# Fitting a minibinder to an Rrf2 family regulator

The site on this Rrf2 family transcriptional regulator from Fretibacterium posed a problem of mixed chemistry. Its largely helical surface placed tyrosine and proline rings among hydroxyl, amide and charged groups. A binder had to cover the nonpolar parts while supplying partners for any polar groups it shielded from water.

Target sequence: MKLSTTTRYGLRALSDLCAQDGDGPVAVSDIARRQDIPANYLEQLFARLRRGNILRSVRGAQGGYLLARPAGEITIAEVVDALGESIAFGDCQTEAGCKNAPDCPTFHLWRKVKNSIDEILTTTTLEALIRDGMFLGGGDVAGKDSDSL

Starting minibinder, 82 residues: SLIDMTLEEQKRYLKEKVEKNRDEFTEEELSIFDNEEKSNILANVMAGPGSDEDFEKILGVFEDDLNPEQMELIRKIRRVIN

Predicted structure:
Amino acid sequence: MKLSTTTRYGLRALSDLCAQDGDGPVAVSDIARRQDIPANYLEQLFARLRRGNILRSVRGAQGGYLLARPAGEITIAEVVDALGESIAFGDCQTEAGCKNAPDCPTFHLWRKVKNSIDEILTTTTLEALIRDGMFLGGGDVAGKDSDSL
Amino acid sequence: SLIDMTLEEQKRYLKEKVEKNRDEFTEEELSIFDNEEKSNILANVMAGPGSDEDFEKILGVFEDDLNPEQMELIRKIRRVIN
Repeated sequence: MKLSTTTRYGLRALSDLCAQDGDGPVAVSDIARRQDIPANYLEQLFARLRRGNILRSVRGAQGGYLLARPAGEITIAEVVDALGESIAFGDCQTEAGCKNAPDCPTFHLWRKVKNSIDEILTTTTLEALIRDGMFLGGGDVAGKDSDSL
Repeated sequence: SLIDMTLEEQKRYLKEKVEKNRDEFTEEELSIFDNEEKSNILANVMAGPGSDEDFEKILGVFEDDLNPEQMELIRKIRRVIN
């Protein structure tokens, strides 16, 4: 099981966009440079994210992209879907299905795993992903009282 | 253009173009469209701009997802279709 390369790049780019300390649109070329992503590939991903109502575009010399909705309202499942991707577990859990399902001995186990991952993706927001430190190099880490036990 | 299509539309378009040139491909090569992961990669690489340099940069994004025969197949599809 893995996130696709496209999903990883899309999430890195969205995290970069959300991390910008400006209040204006973010240019694809700036994100591509910062994240070492081919700019033309990133434009493809952002076009998909725009069609999926994750991003909106702003034209002009100071143009670029903004989130179409607050980061706290955008789920990771929506991002994955907008990119046209899925989490692969082999043929058993695709809509086409394994030719042996549901008689495969492990079919119901992998269905439970898939459902658990779908639950995580549908309940995790872009805001939560960014807050949990997906991008570690850019944060200022002040000492915090961490006496929770 | 490809960039304006969904991923599934891109895959259908590419499959159709390859089928029109079926004589250029083996049955094994055509089976790329039966693999969800590899056909997604093909669509992602092919939807980019037409320059050879940009194509190779995008193909390089997927270097760890492809074996050398698959990388060369994607290059072949690009040559035959374009």

All effects on binding described here were estimated by computation, as were the structures, and only experiments could confirm them. Each trial made one or more replacements in the incumbent, the best design up to that point, and was judged against it.

## Trial 1: Asp4Asn/Lys57Val

Binder Asp4, in the N-terminal loop, grazed target Arg51, while Lys57 in the binder's fourth helix lay against target Pro38. The predicted effect of replacing both was strongly negative, and no reliable binding arrangement emerged. Valine is shorter than lysine and less suited to helices, which may have mattered, but neither replacement was tested alone.

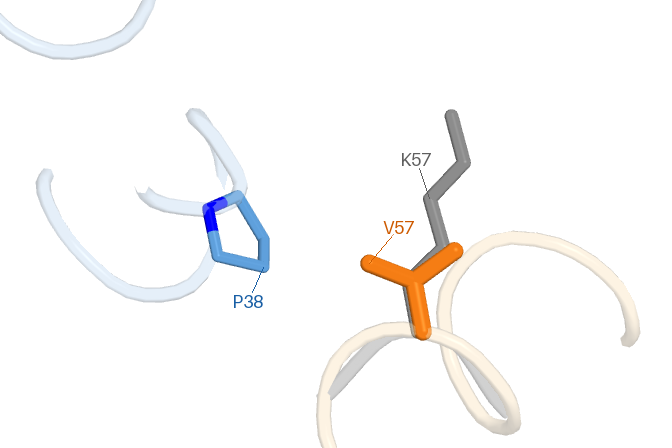
Lys57Val is overlaid on the earlier design's pose near target Pro38, with the old side chain gray, the new one orange and target residues blue. Each close-up shows one of several predicted models, with close polar atoms joined by dashes; only those that persist from model to model count as bonds in the text.

## Trial 2: Asp54Glu

Asp54, in the binder's fourth helix, formed a hydrogen bond with target Asn40. Lengthening it to glutamate was essentially neutral in silico, so the incumbent stayed. Glu54 bonded to the same partner, suggesting that either carboxylate could reach it.

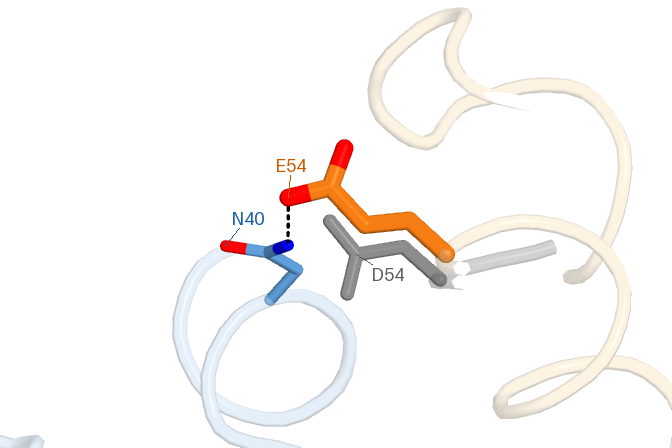
Asp54Glu is shown beside target Asn40.

## Trial 3: Leu7Tyr

In the binder's first helix, Leu7 rested on target Gly84. The tyrosine variant performed about as well as the incumbent in silico and was not adopted. Tyr7 kept that contact, leaned on target Arg48 and hydrogen-bonded to target Glu85, but binder Asn44 lost its bond to the arginine. The gains and the loss may have cancelled.

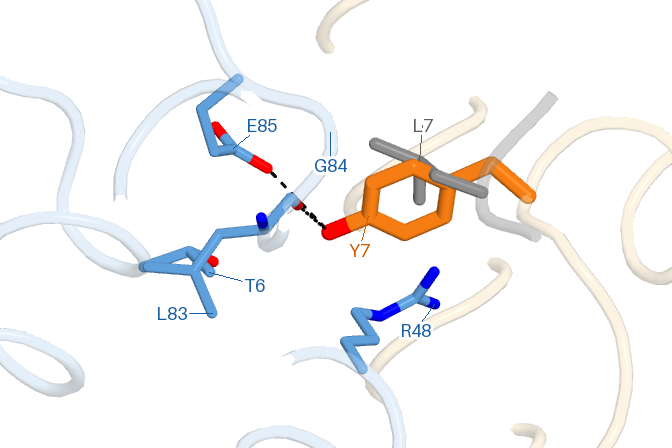
Leu7Tyr appears among target Thr6, Arg48, Leu83, Gly84 and Glu85.

## Trial 4: Ile58Arg

Ile58, in the binder's fourth helix, packed against target Tyr41. With arginine there, the design underperformed badly in silico and could not be placed on the target with confidence. A long, charged side chain probably fitted poorly where a compact hydrocarbon had met the aromatic ring.

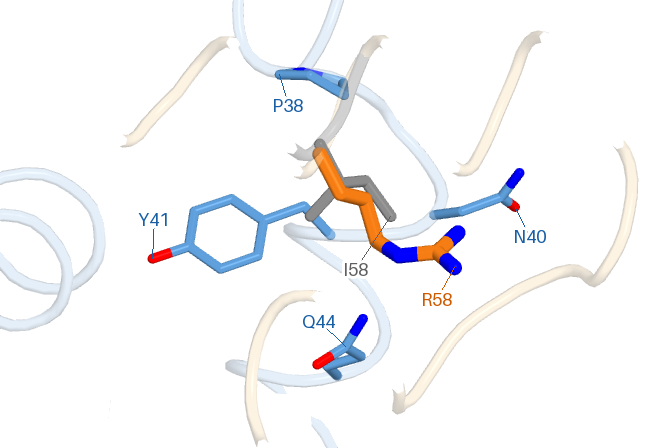
Ile58Arg is superimposed on the earlier pose, with target Pro38, Asn40, Tyr41 and Gln44.

## Trial 5: Lys57Arg/Phe62Trp

Binder Lys57 touched target Pro38, and Phe62, further along the same binder helix, contacted target Thr5 and Tyr41. Enlarging both had a large negative predicted effect, leaving the geometry of the complex uncertain. Because charge and aromatic character were preserved, excess bulk was a plausible cause, although it could not be assigned to either position.

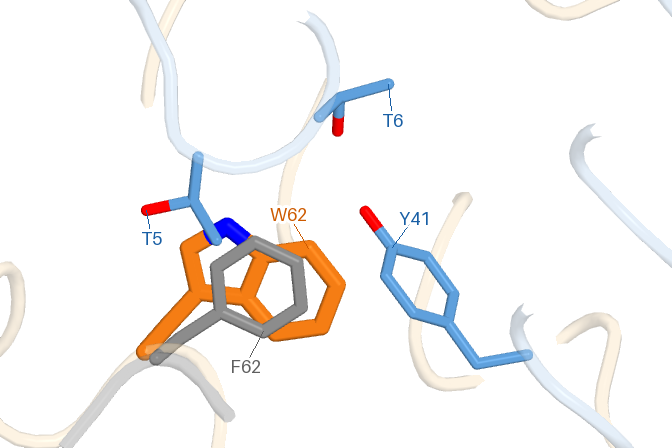
Phe62Trp is drawn with target Thr5, Thr6 and Tyr41.

## Trial 6: Leu2Tyr

Leu2, in the binder's N-terminal loop, had no persistent contact with the target. The tyrosine variant outperformed the incumbent in silico and took its place.

Tyr2 itself only brushed target Gln44, but other contacts shifted. Binder Ile3 now reached target Glu43, binder Leu7 met target Arg48, and binder Gln10 hydrogen-bonded to target Gln44, while binder Lys57 left target Pro38. The benefit therefore seemed indirect, perhaps arising from better seating of the loop and first helix.

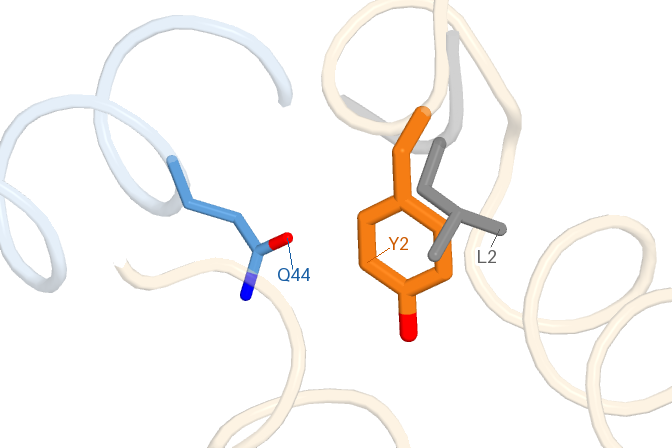
Leu2Tyr is shown near target Gln44.

## Trial 7: Gln10Ala

From the binder's first helix, Gln10 hydrogen-bonded to target Gln44 and Arg48. Trimming it to alanine made the predicted effect sharply negative. Ala10 had no lasting target contact, and binder Leu7, Asn44 and Ile58 lost interactions with target Arg48, Gln44 and Pro38, respectively. The glutamine amide probably helped align the wider interface, a task beyond a methyl group.

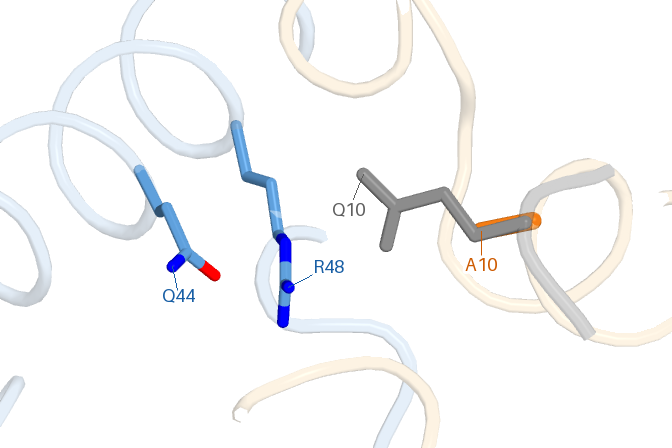
Gln10Ala appears with target Gln44 and Arg48.

## Trial 8: Asp54Asn

In this incumbent, binder Asp54 made only marginal contact with target Asn40. Its amide counterpart underperformed by a wide margin in silico. Asn54 touched the same residue just as lightly, so the contacts did not explain the result. Since the two side chains are similar in shape, the missing negative charge may have been responsible.

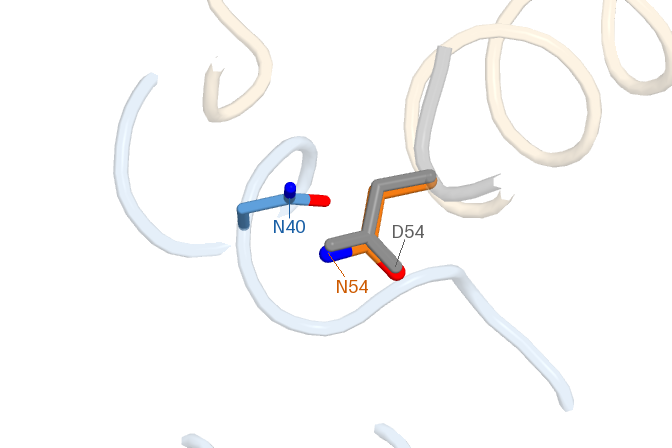
Asp54Asn is pictured next to target Asn40.

## Trial 9: Asn44Asp/Asp54Glu

Asn44, in the binder's third helix, hydrogen-bonded to target Thr6, Gln44 and Arg48 and lay against target Tyr41. Binder Asp54 still skimmed target Asn40. The predicted effect of the pair was positive, and both replacements were carried forward.

Asp44 formed a salt bridge with target Arg48, keeping the bond to target Thr6 and a backbone hydrogen bond with target Gln44, although it sat near the like charge of target Glu85. Glu54 hydrogen-bonded to target Asn40. The salt bridge was an appealing explanation because Asp54Glu alone had been neutral, but that test preceded Leu2Tyr, so glutamate's longer reach might also have helped here.

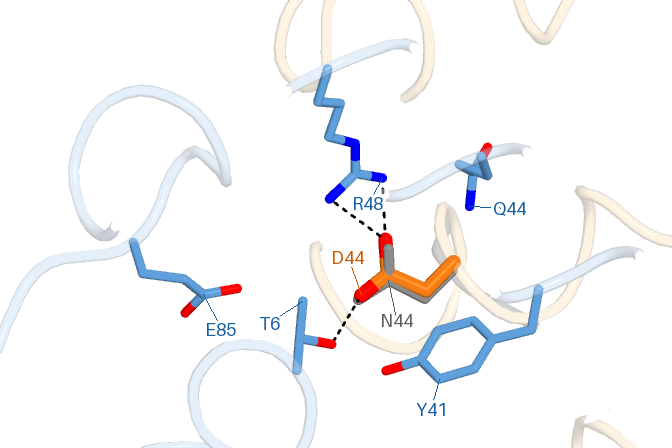
Asn44Asp is shown amid target Thr6, Tyr41, Gln44, Arg48 and Glu85.

## Trial 10: Phe62Gln

The ring of binder Phe62 sat against target Thr5 and Tyr41. In silico, the glutamine variant greatly underperformed. Gln62 exchanged that packing for a hydrogen bond to the tyrosine. Elsewhere, binder Leu7 left target Gly84, and binder Asp44 lost its backbone bond with target Gln44. A flexible amide apparently could not substitute for a broad nonpolar face.

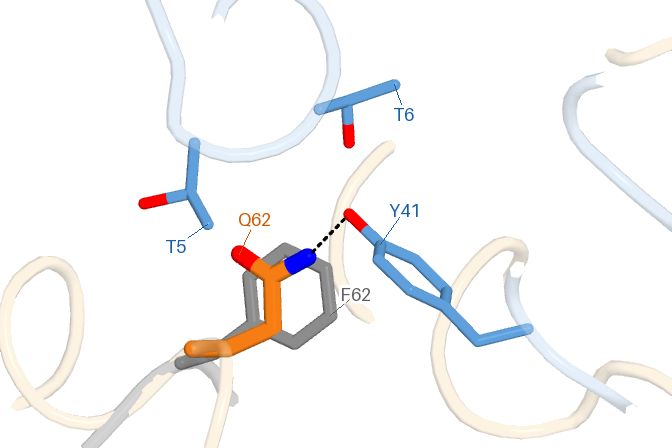
Phe62Gln is drawn beside target Thr5, Thr6 and Tyr41.

## Trial 11: Phe62Trp/Asp65His

Binder Phe62 covered target Thr5 and Tyr41, while one turn away binder Asp65 made a salt bridge with target Lys2 and a hydrogen bond with target Thr5. A strongly negative predicted effect followed, with no dependable model of the complex. Tryptophan had now appeared in both this variant and that of trial 5, hinting at limited room, but removal of the salt bridge could equally have contributed.

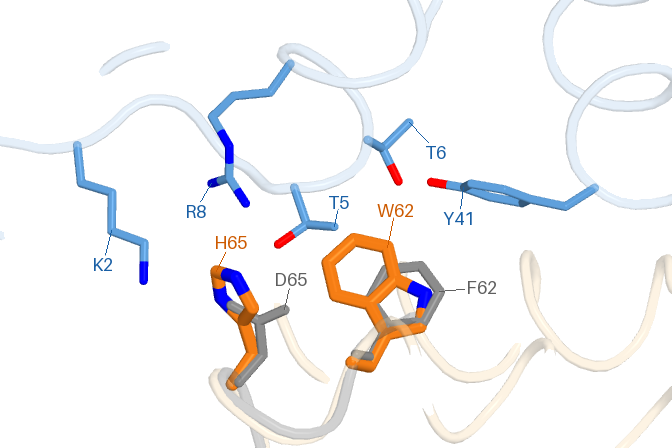
Phe62Trp/Asp65His is laid over the earlier pose, with target Lys2, Thr5, Thr6, Arg8 and Tyr41.

## Trial 12: Ile3Val/Ala43Lys

The binder's loop residue Ile3 packed against target Glu43 and Gln44, and its third-helix Ala43 lightly touched the latter. This variant underperformed severely in silico. Val3 held no steady contact, Lys43 brought positive charge close to target Arg48, and binder Gln10 lost its bonds to target Gln44 and Arg48. Lost packing, repulsion or both may have unsettled the region.

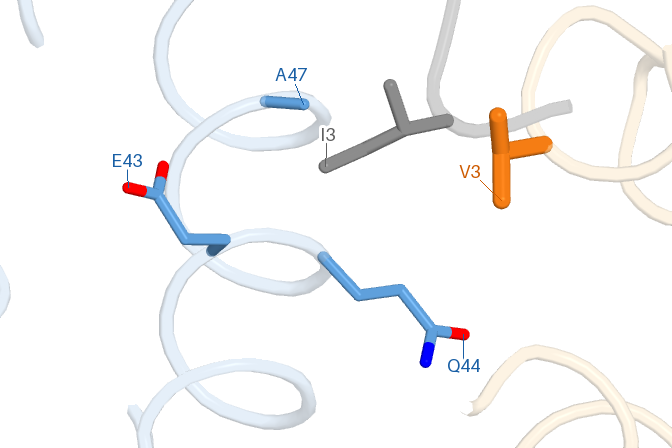
Ile3Val appears alongside target Glu43, Gln44 and Ala47.

## Trial 13: Lys15Arg/Asn21Tyr/Pro49Gly

Lys15 and Asn21, in the binder's first helix, had no regular target partners, whereas its loop residue Pro49 rested on target Asn40. The triple replacement outperformed the incumbent in silico and succeeded it.

None of the new residues contacted the target steadily. Binder Ile58 gained packing against target Asn40, and binder Asp44 traded its backbone bond with target Gln44 for a side-chain one. Meanwhile, binder Leu7 left target Gly84, and binder Gln10 lost its bond to target Arg48. Glycine may have let the loop relax and the adjoining helices settle, but the separate contributions remained unknown.

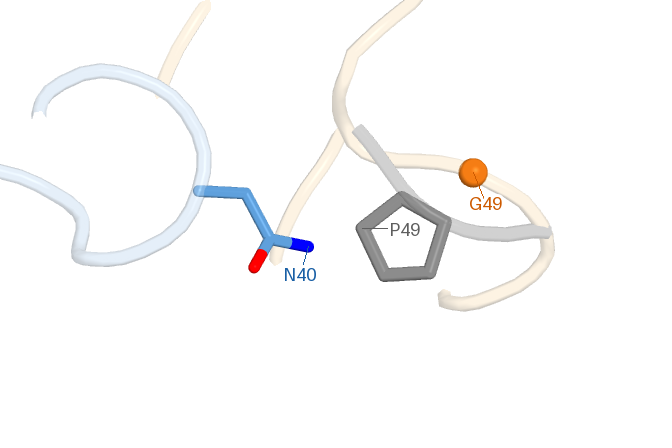
Pro49Gly is shown with target Asn40.

## Trial 14: Asp44Glu/Asp65Tyr

Binder Asp44 touched target Tyr41, hydrogen-bonded to target Gln44 and paired with target Arg48, while binder Asp65 bonded to target Thr5. The predicted effect of replacing them was large and negative.

Glu44 kept those partners and added a bond to target Thr6, but approached the negative charge of target Glu85. Tyr65 switched to target Arg8. Gains elsewhere included a salt bridge between binder Asp4 and target Arg50, while binder Ile58 left target Pro38. Repulsion or a disturbed fourth helix may have outweighed the added contacts.

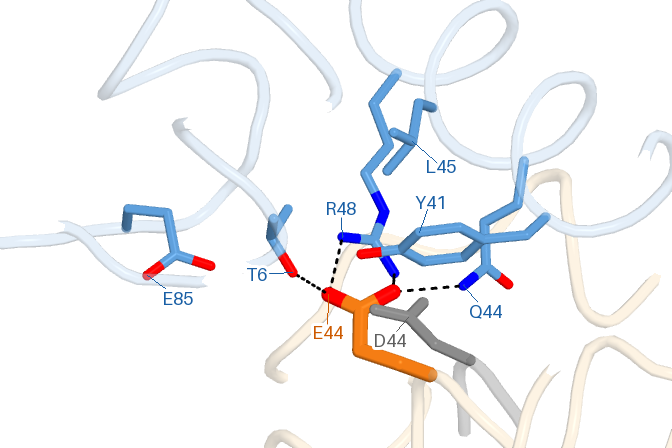
Asp44Glu is pictured among target Thr6, Tyr41, Gln44, Leu45, Arg48 and Glu85.

## Trial 15: Tyr2Pro

Binder Tyr2 made only glancing contact with target Gln44. With proline in its place, the design underperformed heavily in silico. Pro2 had no stable contact, and target Gln44 lost its side-chain bonds with binder Gln10 and Asp44 and its packing with binder Ala47, although a backbone bond with Asp44 returned. As in trial 6, position 2 seemed to act through other residues.

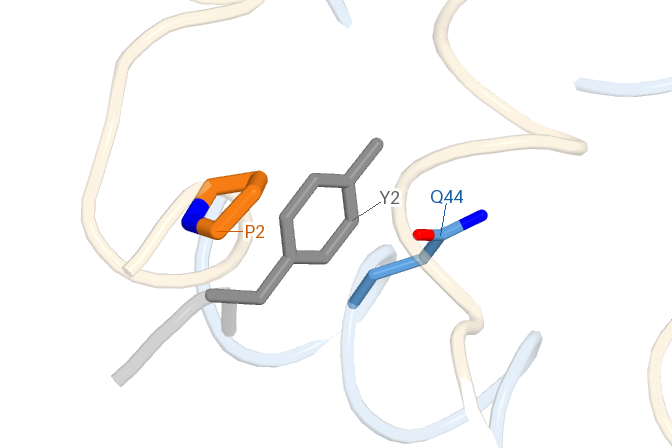
Tyr2Pro is drawn near target Gln44.

## Trial 16: Gln10Ile/Glu54Arg/Lys57Arg

Binder Gln10 bonded to target Gln44, binder Glu54 to the backbone of target Ala39 and Asn40, and binder Lys57 lay on target Pro38. The combined predicted effect was strongly negative, and no convincing bound arrangement was found. Isoleucine lacks glutamine's amide, and arginine cannot accept backbone hydrogen bonds as a carboxylate does. Either loss could have mattered, as could the larger residue at position 57.

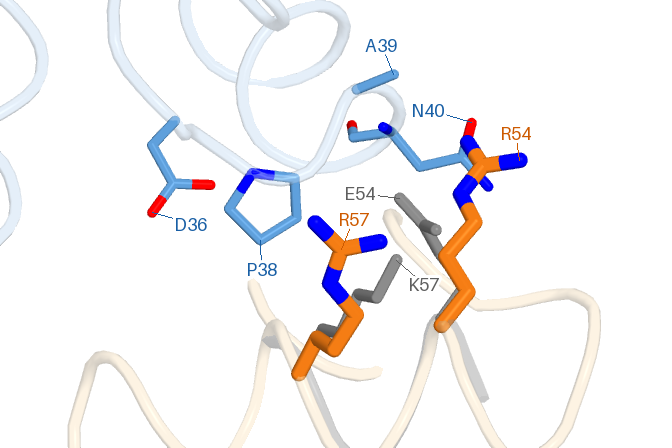
Glu54Arg/Lys57Arg is overlaid on the earlier pose, with target Asp36, Pro38, Ala39 and Asn40.

## What the target asked of a binder

The best design came from trial 13 and carried Leu2Tyr/Lys15Arg/Asn21Tyr/Asn44Asp/Pro49Gly/Asp54Glu. It far outperformed the starting design in silico, and its interface was predicted with confidence.

Final sequence: SYIDMTLEEQKRYLREKVEKYRDEFTEEELSIFDNEEKSNILADVMAGGGSDEEFEKILGVFEDDLNPEQMELIRKIRRVIN

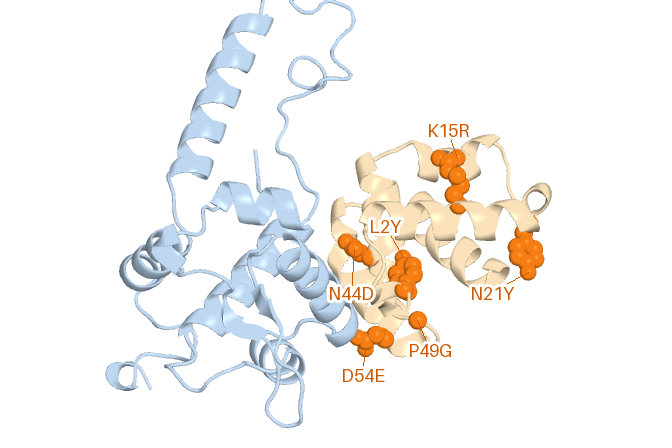
The whole final complex is shown with the target pale blue, the binder pale orange and side chains that differ from the start as orange spheres.

The predictions favored a nonpolar face on the binder's fourth helix, where Ile58, Val61 and Phe62 gathered around target Tyr41 and also covered target Thr5, Tyr9 and Pro38. Acidic binder residues flanked this face, with Glu54 at the backbone of target Ala39 and Asn40 and Asp65 at target Thr5.

Around target Gln44 and Arg48, the favored binder supplied an amide at position 10 and a short carboxylate at position 44, supported by packing from Ile3, Leu7 and Ala47. Binder Met5 added a backbone bond with target Arg51. Tyrosine was preferred at binder position 2 despite little direct contact, while Arg15, Tyr21 and Gly49 were supported only as a group.

Single replacements argued against proline at binder position 2, alanine at 10, asparagine at 54, arginine at 58 and glutamine at 62. Combined replacements argued more tentatively against tryptophan at 62, positive charge at 43 or 54, and changing Lys57 or Asp65. Overall, the predictions favored keeping the nonpolar patch and its polar neighbors engaged together over simply adding contacts.